# Redesigning a Nanobody against a PASTA Domain

The target is a PASTA domain-containing protein from Actinomycetes, a member of a family whose domains are best known from bacterial cell-wall enzymes and kinases. The sequence used here may be one domain of a longer protein.

Target sequence: MTSQAGGSTQLHSNDPATKVGAFYLDALAEQGWTTTSKYQGQHSTNVVAKRGREGVTVQVSPSGSGSSISVTTYPVP

The binder is a nanobody, a single antibody domain that reaches its target mainly through three loops, CDR1 to CDR3.

Starting nanobody: QVQLQESGGGLVQAGGSLRLSCAVSGSISSDDILGWYRQAPGKQREFVASILGDGIAGYRDSVKGRFTISRDNAKNTVYLQMNSLKPEDTAVYYCNAIVFDRGSGNVFGQYWGQGTQVTVSS

Residues are numbered sequentially along each chain, not by an antibody scheme. Every structure and every verdict below, whether gain, loss or no change, is a computational estimate and not a laboratory measurement.

The site is mostly strand surface and mixes two characters. One part is greasy: target Tyr74, Pro75 and Pro77 meet the binder's Ile33, Phe47, Leu52 and Ile56, while target Val48 meets Phe100. The other is polar: target Gln59, Ser70 and Thr72 surround the binder's Gln110. Along target Gly6 and Ser8, the binder's framework residues Phe47 and Arg45 form backbone-to-backbone hydrogen bonds. Each mutant below is compared with the working design, the best found up to that point.

## p.Gly105Pro with p.Gln110Leu

Both substitutions fall in CDR3. Gly105 has no steady contact with the target. Gln110 lies against target Gln59 and hydrogen-bonds to target Ser70 and Thr72. The double mutant is disfavored by the calculation, so the working design stays as it is. The model no longer places the new residues reliably. Leucine cannot hydrogen-bond through its side chain, which probably matters among these polar neighbors, but the proline may share the blame.

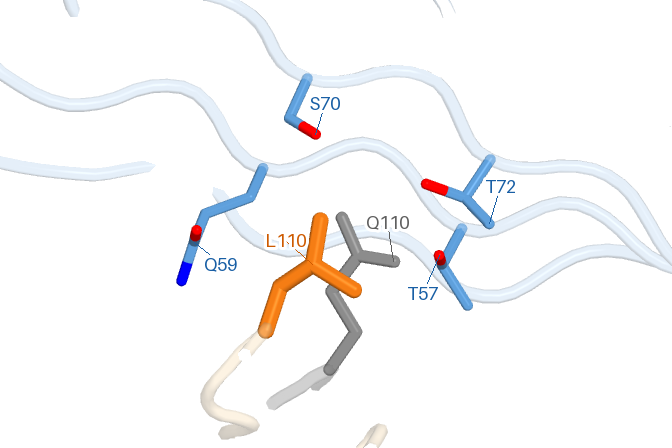
Close-up of p.Gln110Leu with target residues Thr57, Gln59, Ser70 and Thr72; the old side chain is gray, the new one orange and the target's residues blue. Throughout, dashed lines are the polar contacts of just the one model drawn; some don't hold up in repeat predictions, and the text doesn't count them.

## p.Phe100Trp with p.Phe108Tyr

Here two CDR3 aromatics change. Phe100 sits against target Val48. Phe108 covers target Tyr39 and Asn46, and its backbone also hydrogen-bonds to Asn46. Together the substitutions are predicted to destabilize the complex, and neither is kept. No dependable placement emerges for either new side chain. Tryptophan is bulkier and tyrosine more polar than phenylalanine; either change could disturb the fit, and the pair cannot be separated.

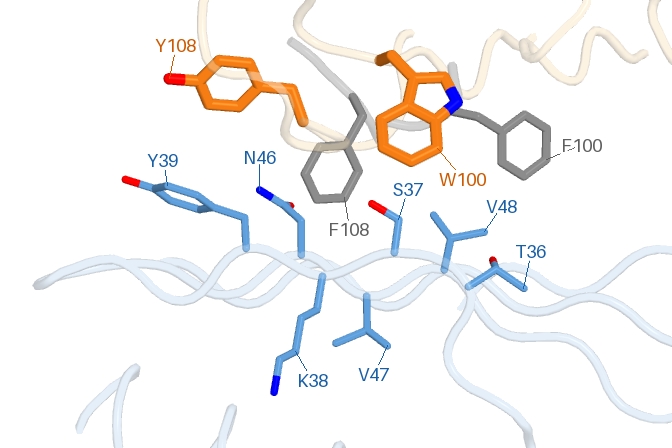
Close-up of p.Phe100Trp and p.Phe108Tyr near target residues Tyr39, Asn46 and Val48.

## p.Leu52Glu

Leu52, in CDR2, rests on target Pro77, a contact between two nonpolar side chains. The substitution puts a negative charge there. This mutant is a much poorer predicted binder, and leucine remains. The modelled interface becomes uncertain around Glu52, plausibly because a charged group gains little from burial against proline.

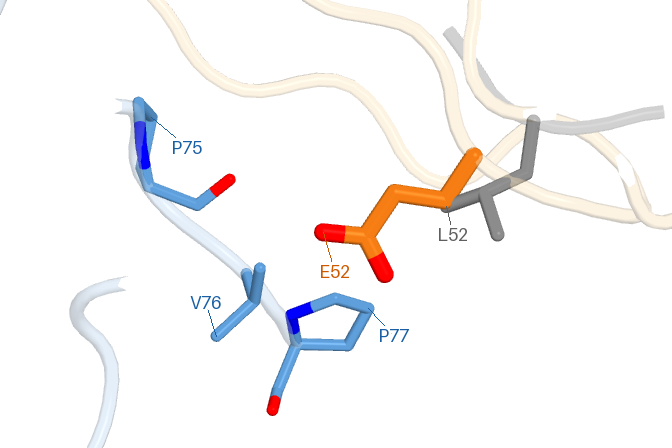
Close-up of p.Leu52Glu, laid onto the earlier design's pose, with target residues Pro75, Val76 and Pro77.

## p.Val107Gly with p.Gln110Phe

Val107 has no steady target contact, whereas Gln110, also in CDR3, still makes its contact with target Gln59 and its hydrogen bonds to Ser70 and Thr72. The double mutant underperforms badly in silico and is set aside. Its interface is not modelled with any certainty. Phenylalanine brings bulk but no hydrogen-bonding side chain, a likely handicap at this polar spot, though the loss of valine could contribute.

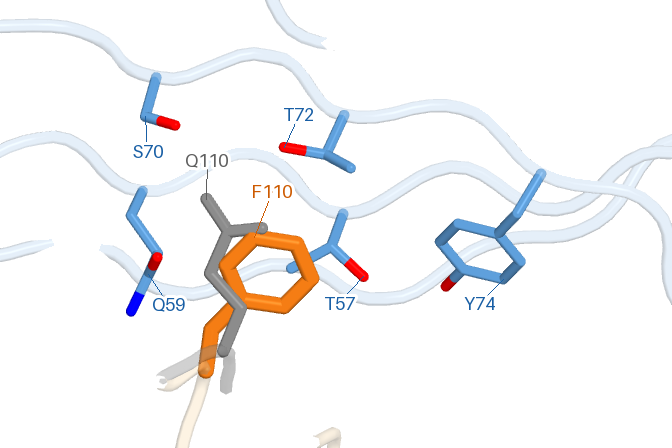
Close-up of p.Gln110Phe, laid onto the earlier design's pose, with target residues Thr57, Gln59, Ser70 and Thr72.

## p.Phe108Ser

This substitution tests CDR3 position 108 alone. Phe108 covers target Tyr39 and Asn46 and hydrogen-bonds to Asn46 through its backbone. The calculation strongly disfavors serine, and phenylalanine stays. The contacts of Ser108 cannot be read with confidence. The simplest inference is size: serine is too small and polar to replace the broad nonpolar surface of phenylalanine.

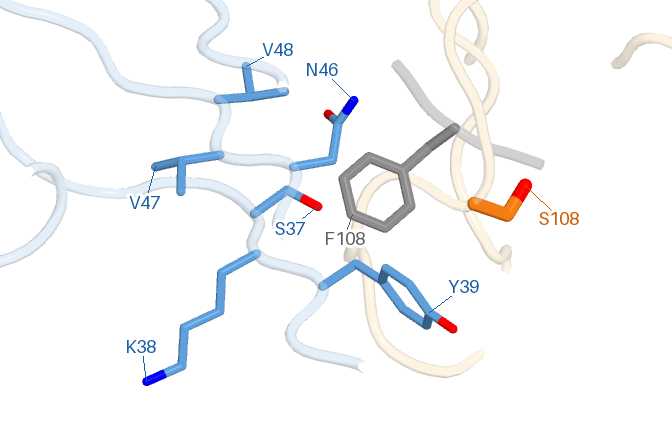
Close-up of p.Phe108Ser near target residues Tyr39, Asn46 and Val48.

## p.Gly109Ala with p.Gln110Phe

Gly109 only grazes target Thr57 and Gln59, while its CDR3 neighbor Gln110 keeps the polar contacts already described. This pair is expected to hurt binding severely, so the working design does not change. Again the model finds no settled arrangement. Loss of the glutamine's hydrogen bonds is a reasonable suspect, but the added methyl group at position 109 is not tested separately.

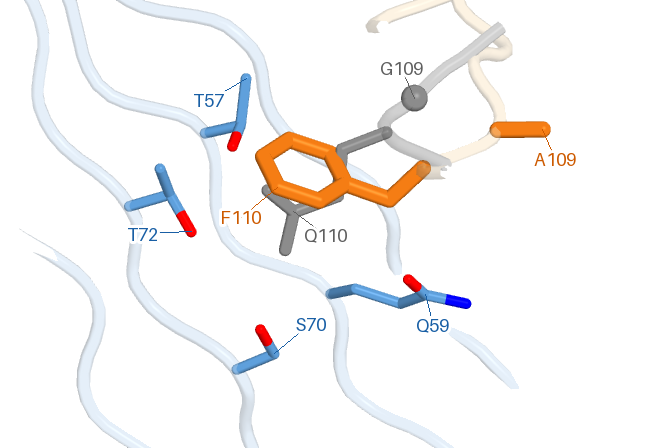
Close-up of p.Gly109Ala and p.Gln110Phe with target residues Thr57, Gln59, Ser70 and Thr72.

## p.Ala57Thr with p.Phe100Leu

Ala57, in CDR2, has no steady contact with the target; Phe100, in CDR3, sits against target Val48. The double mutant outperforms its parent in silico, and both substitutions enter the working design. Thr57 also lacks a steady contact, and Leu100 still covers Val48. The contacts therefore do not explain the gain, nor show which substitution supplies it.

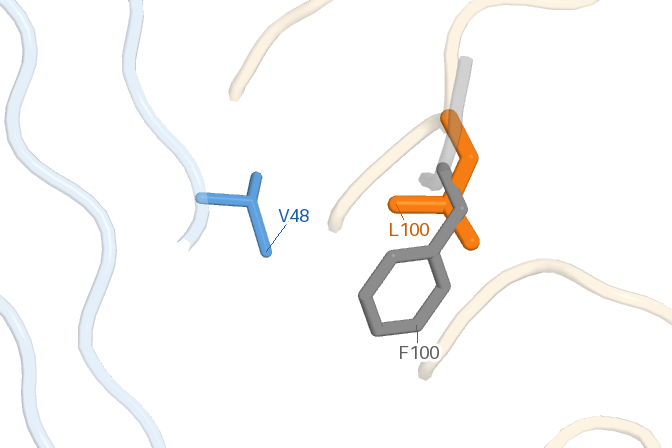
Close-up of p.Phe100Leu with target residue Val48.

## p.Ile56Ala with p.Ile98Leu

Ile56, in CDR2, touches target Pro77, and Ile98, in CDR3, lies between target Thr57 and Tyr74. The mutant is a poorer predicted binder, so both isoleucines remain. Leu98 keeps the same two neighbors, but Ala56 loses Pro77. Alanine's smaller nonpolar surface may account for some of the drop, although the change at 98 cannot be excluded.

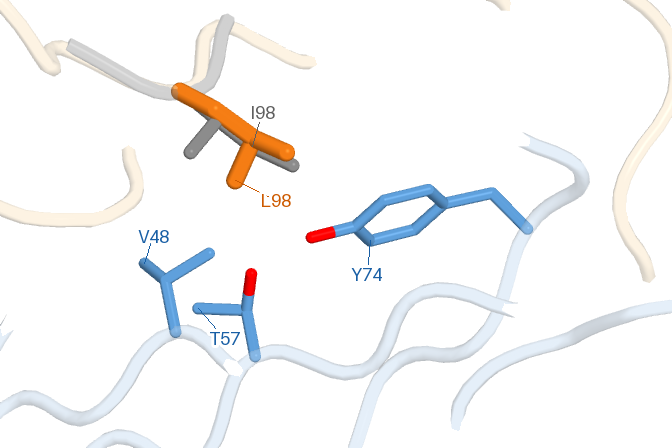
Close-up of p.Ile98Leu with target residues Val48, Thr57 and Tyr74.

## p.Gly58Ala

Gly58, in CDR2, makes only slight contact with target Pro75. Adding a single methyl group is predicted to stabilize the complex, and Ala58 joins the working design. The alanine now rests firmly against Pro75. A small nonpolar side chain meeting a nonpolar proline is a likely source of the gain.

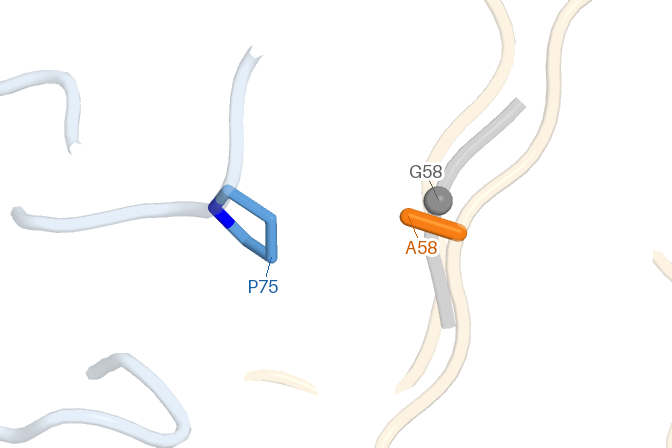
Close-up of p.Gly58Ala with target residue Pro75.

## p.Tyr59Arg with p.Val107Pro

Tyr59, in CDR2, has no steady target contact, and Val107, in CDR3, only brushes target Asn46. The calculation favors the double mutant, which becomes the working design. Neither new side chain does much directly: Arg59 just reaches target Gln4, and Pro107 has no steady contact. Changes appear elsewhere. The binder's Asp101 meets target Ser37, and the Gln110 side chain hydrogen-bonds to the backbones of target Thr57 and Ser70. In exchange, Phe47 loses Tyr74, Leu100 loses its firm hold on Val48, and the Gln110 backbone releases Gln59. The richer bonding of Gln110 may help, but the pair must share the credit.

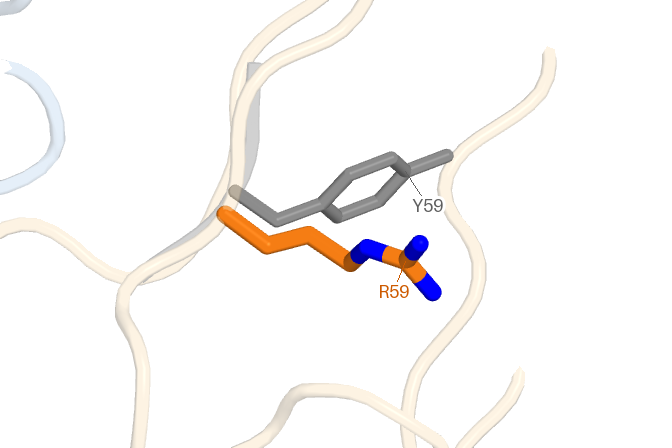
Close-up of p.Tyr59Arg, with no target residue close enough to be drawn.

## p.Ala58Gly

This substitution removes the methyl group that rests on target Pro75. The mutant is disfavored, and Ala58 is retained. Gly58 has no steady contact. Phe47 regains Tyr74, Leu100 regains Val48 and the Gln110 backbone regains Gln59, but Asp101 loses Ser37 and the Gln110 side chain loses its bonds to the backbones of Thr57 and Ser70. The result mirrors the earlier change from glycine, supporting the inference that a small nonpolar group suits this spot.

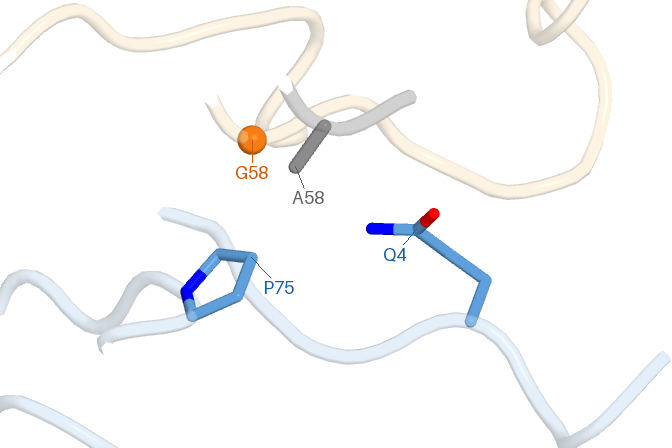
Close-up of p.Ala58Gly with target residues Gln4 and Pro75.

## p.Leu52Trp

Leu52 still covers target Pro77, and tryptophan offers a far larger aromatic surface. Even so, this mutant is a poorer predicted binder, and leucine is kept. Trp52 reaches target Tyr74, Val76 and Pro77. Phe47 also regains Tyr74, Ile56 regains Pro77 and the Gln110 backbone regains Gln59, while the Gln110 side chain loses its bond to the Thr57 backbone. The contacts alone do not account for the decline; more touching is not necessarily better.

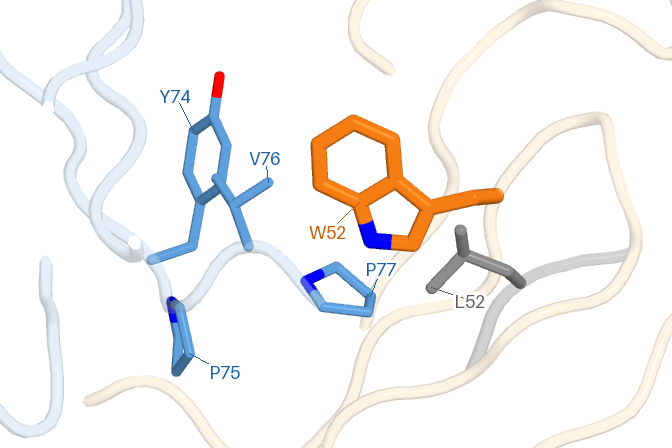
Close-up of p.Leu52Trp with target residues Tyr74, Pro75, Val76 and Pro77.

## p.Arg59Lys

Arg59, in CDR2, makes only glancing contact with target Gln4. Replacing it with lysine is neutral in the calculation, so the working design keeps arginine. Lys59 touches Gln4 just as lightly, though Asp61 of the binder gains a contact with target Ser3. Both side chains carry a positive charge, which fits the lack of change.

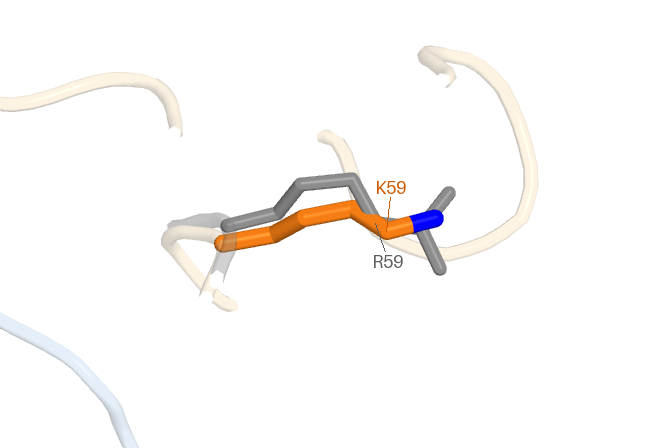
Close-up of p.Arg59Lys, with no target residue close enough to be drawn.

## p.Gln110Trp

Gln110 now has a fuller role. It lies against target Thr57, and its side chain hydrogen-bonds to Ser70 and Thr72 as well as to the backbones of Thr57 and Ser70. Tryptophan alone at this position is predicted to destabilize the complex strongly, and glutamine stays. The model cannot settle the new interface. Tryptophan is much larger and has less hydrogen-bonding capacity, so it is probably a poor substitute.

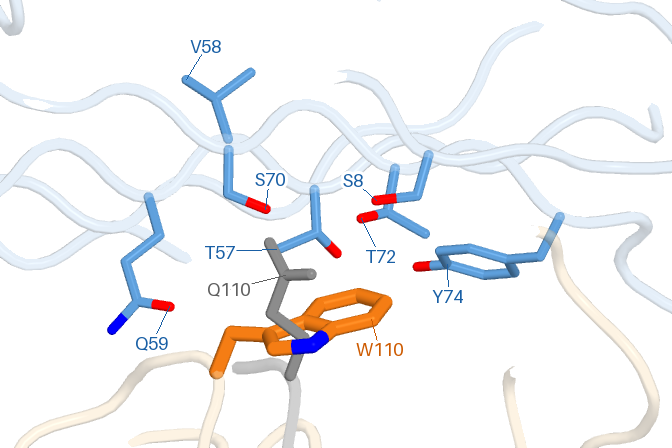
Close-up of p.Gln110Trp with target residues Thr57, Gln59, Ser70 and Thr72.

## p.Leu100Phe

In the current background, Leu100 only lightly touches target Val48. This substitution restores the phenylalanine of the starting nanobody while leaving the other accepted changes in place. It is expected to help, and the mutant becomes the working design. Phe100 sits firmly on Val48, and the Tyr37 side chain gains a hydrogen bond to the backbone of target Thr73. The larger nonpolar surface of phenylalanine is a likely contributor.

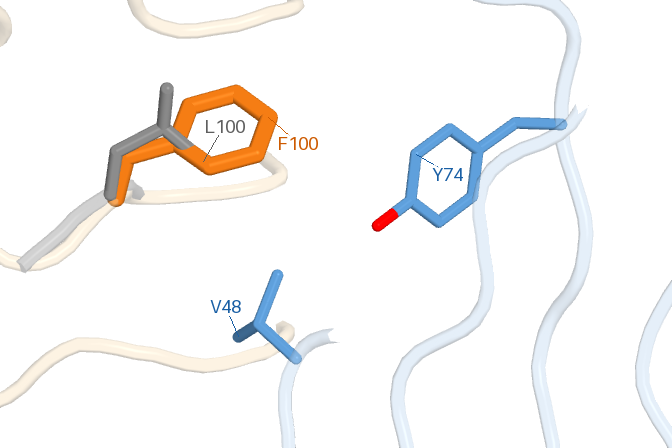
Close-up of p.Leu100Phe with target residues Val48 and Tyr74.

## p.Ile98Tyr with p.Phe108Ile

Ile98 contacts target Thr57 and Tyr74. Phe108 now spans target Ser37, Lys38, Tyr39, Asn46 and Val48. Exchanging both CDR3 residues makes a far poorer predicted binder, and neither substitution is carried forward. The altered interface is not resolved with confidence. Isoleucine lacks the aromatic ring of Phe108, a plausible cost, but the new tyrosine may matter too.

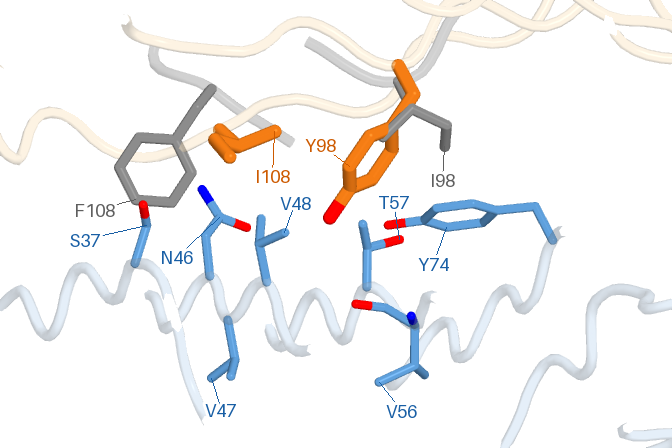
Close-up of p.Ile98Tyr and p.Phe108Ile, laid onto the earlier design's pose, with target residues Ser37, Asn46, Val48, Thr57 and Tyr74.

## p.Leu52Phe with p.Ile98Leu

Leu52 holds target Pro77, and Ile98 holds Thr57 and Tyr74. The pair is strongly disfavored, leaving the working design unchanged. Phe52 adds Val76 to its contact with Pro77, and Leu98 keeps both its neighbors, yet the whole binder shifts. Pro107 gains target Tyr39, while Tyr37 loses its bond to the Thr73 backbone, Asp101 loses Ser37, and Gln110 loses its bond to the Ser70 backbone. These losses may outweigh the local gain, but which substitution causes them is unclear.

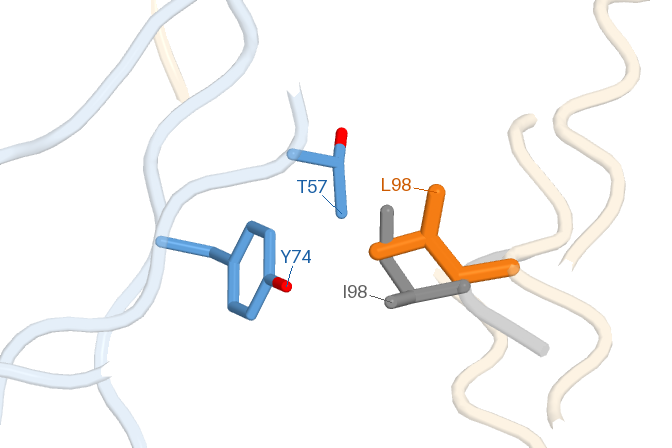
Close-up of p.Ile98Leu with target residues Thr57 and Tyr74.

## p.Ala58Leu with p.Gln110Phe

Ala58 rests on target Pro75, and Gln110 hydrogen-bonds to Thr57, Ser70 and Thr72, including the Ser70 backbone. The double mutant underperforms by a wide margin in silico, and both original residues stay. Leu58 reaches Pro75 and Val76, but Phe110 keeps only nonpolar contact with Thr57. Ile33 also loses Tyr74, and Asp101 loses Ser37. The missing hydrogen bonds are a likely cost, with leucine's share unresolved.

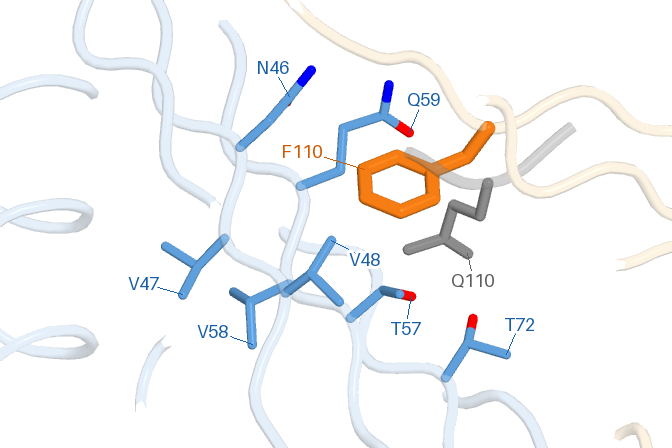
Close-up of p.Gln110Phe with target residues Val48, Thr57, Gln59 and Thr72.

## p.Ile98Leu with p.Gln110Met

Ile98 again contacts target Thr57 and Tyr74, and Gln110 retains its hydrogen bonds to Thr57, Ser70 and Thr72. The calculation rates this mutant far below the working design, which is left intact. Neither new residue has a trustworthy placement. Methionine has a length similar to glutamine's but lacks its polar amide, so lost hydrogen bonding is again a reasonable inference, with the change at 98 as a possible second cause.

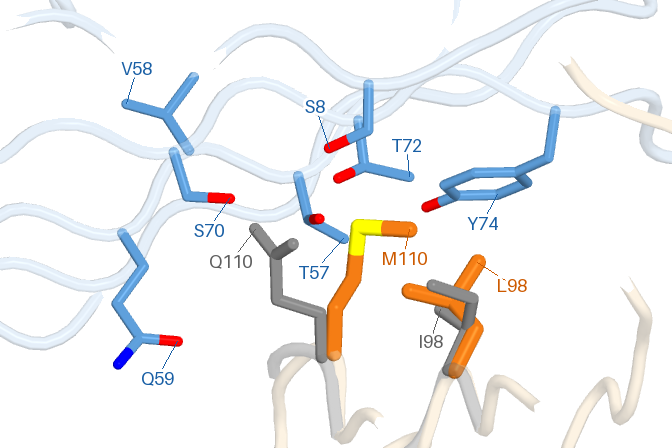
Close-up of p.Ile98Leu and p.Gln110Met, laid onto the earlier design's pose, with target residues Thr57, Ser70, Thr72 and Tyr74.

## The final design

The best design overall is the mutant that regained Phe100. It differs from the starting nanobody by p.Ala57Thr, p.Gly58Ala, p.Tyr59Arg and p.Val107Pro, and is predicted to be a far better binder. Its interface is modelled with confidence.

Final nanobody: QVQLQESGGGLVQAGGSLRLSCAVSGSISSDDILGWYRQAPGKQREFVASILGDGITARRDSVKGRFTISRDNAKNTVYLQMNSLKPEDTAVYYCNAIVFDRGSGNPFGQYWGQGTQVTVSS

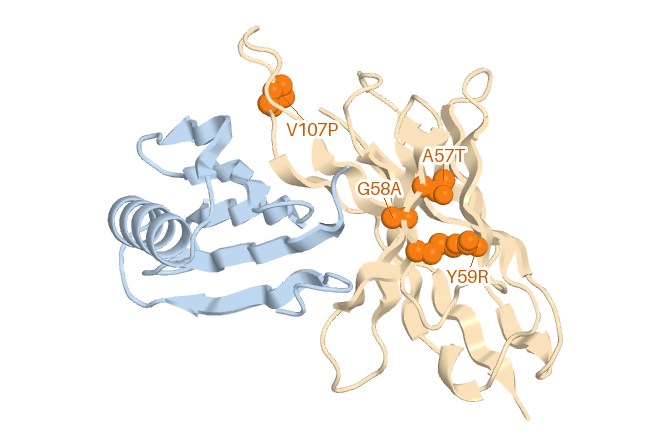
The whole final complex, with the target pale blue, the binder pale orange and the side chains that differ from the start shown as orange spheres.

## What this target wants from a binder

The predictions favor a polar anchor at binder position 110. Glutamine can hydrogen-bond with target Thr57, Ser70 and Thr72, and every replacement tested there, whether leucine, phenylalanine, tryptophan or methionine, scores worse. Only tryptophan was tested alone, but the pattern is consistent: avoid giving up this hydrogen bonding for greasy bulk.

Near target Tyr39, Asn46 and Val48, the calculation favors phenylalanine at 108. Serine alone is strongly disfavored; tyrosine and isoleucine also fail, though each came with a partner. At 100, phenylalanine is favored over leucine in the later background, while the evidence against tryptophan is shared with another change.

Against the target's prolines, modest nonpolar side chains fare best. Leucine suits position 52 facing Pro77; glutamate and tryptophan are each disfavored there, and phenylalanine fails in a pair. Alanine suits 58 beside Pro75, where glycine is worse in both directions of the test and leucine is untested alone. Isoleucine at 98, against Thr57 and Tyr74, is worth keeping, although its replacements never appeared alone.

Some helpful positions barely touch the target. At 59, arginine and lysine are predicted to be equivalent, and the benefits of Thr57, Arg59 and Pro107 cannot be assigned individually. Throughout, the framework's backbone pairing with target Gly6 and Ser8 is a feature to preserve, though no substitution tested it directly. Above all, the predictions favor matching chemistry and size to each spot over simply adding contacts.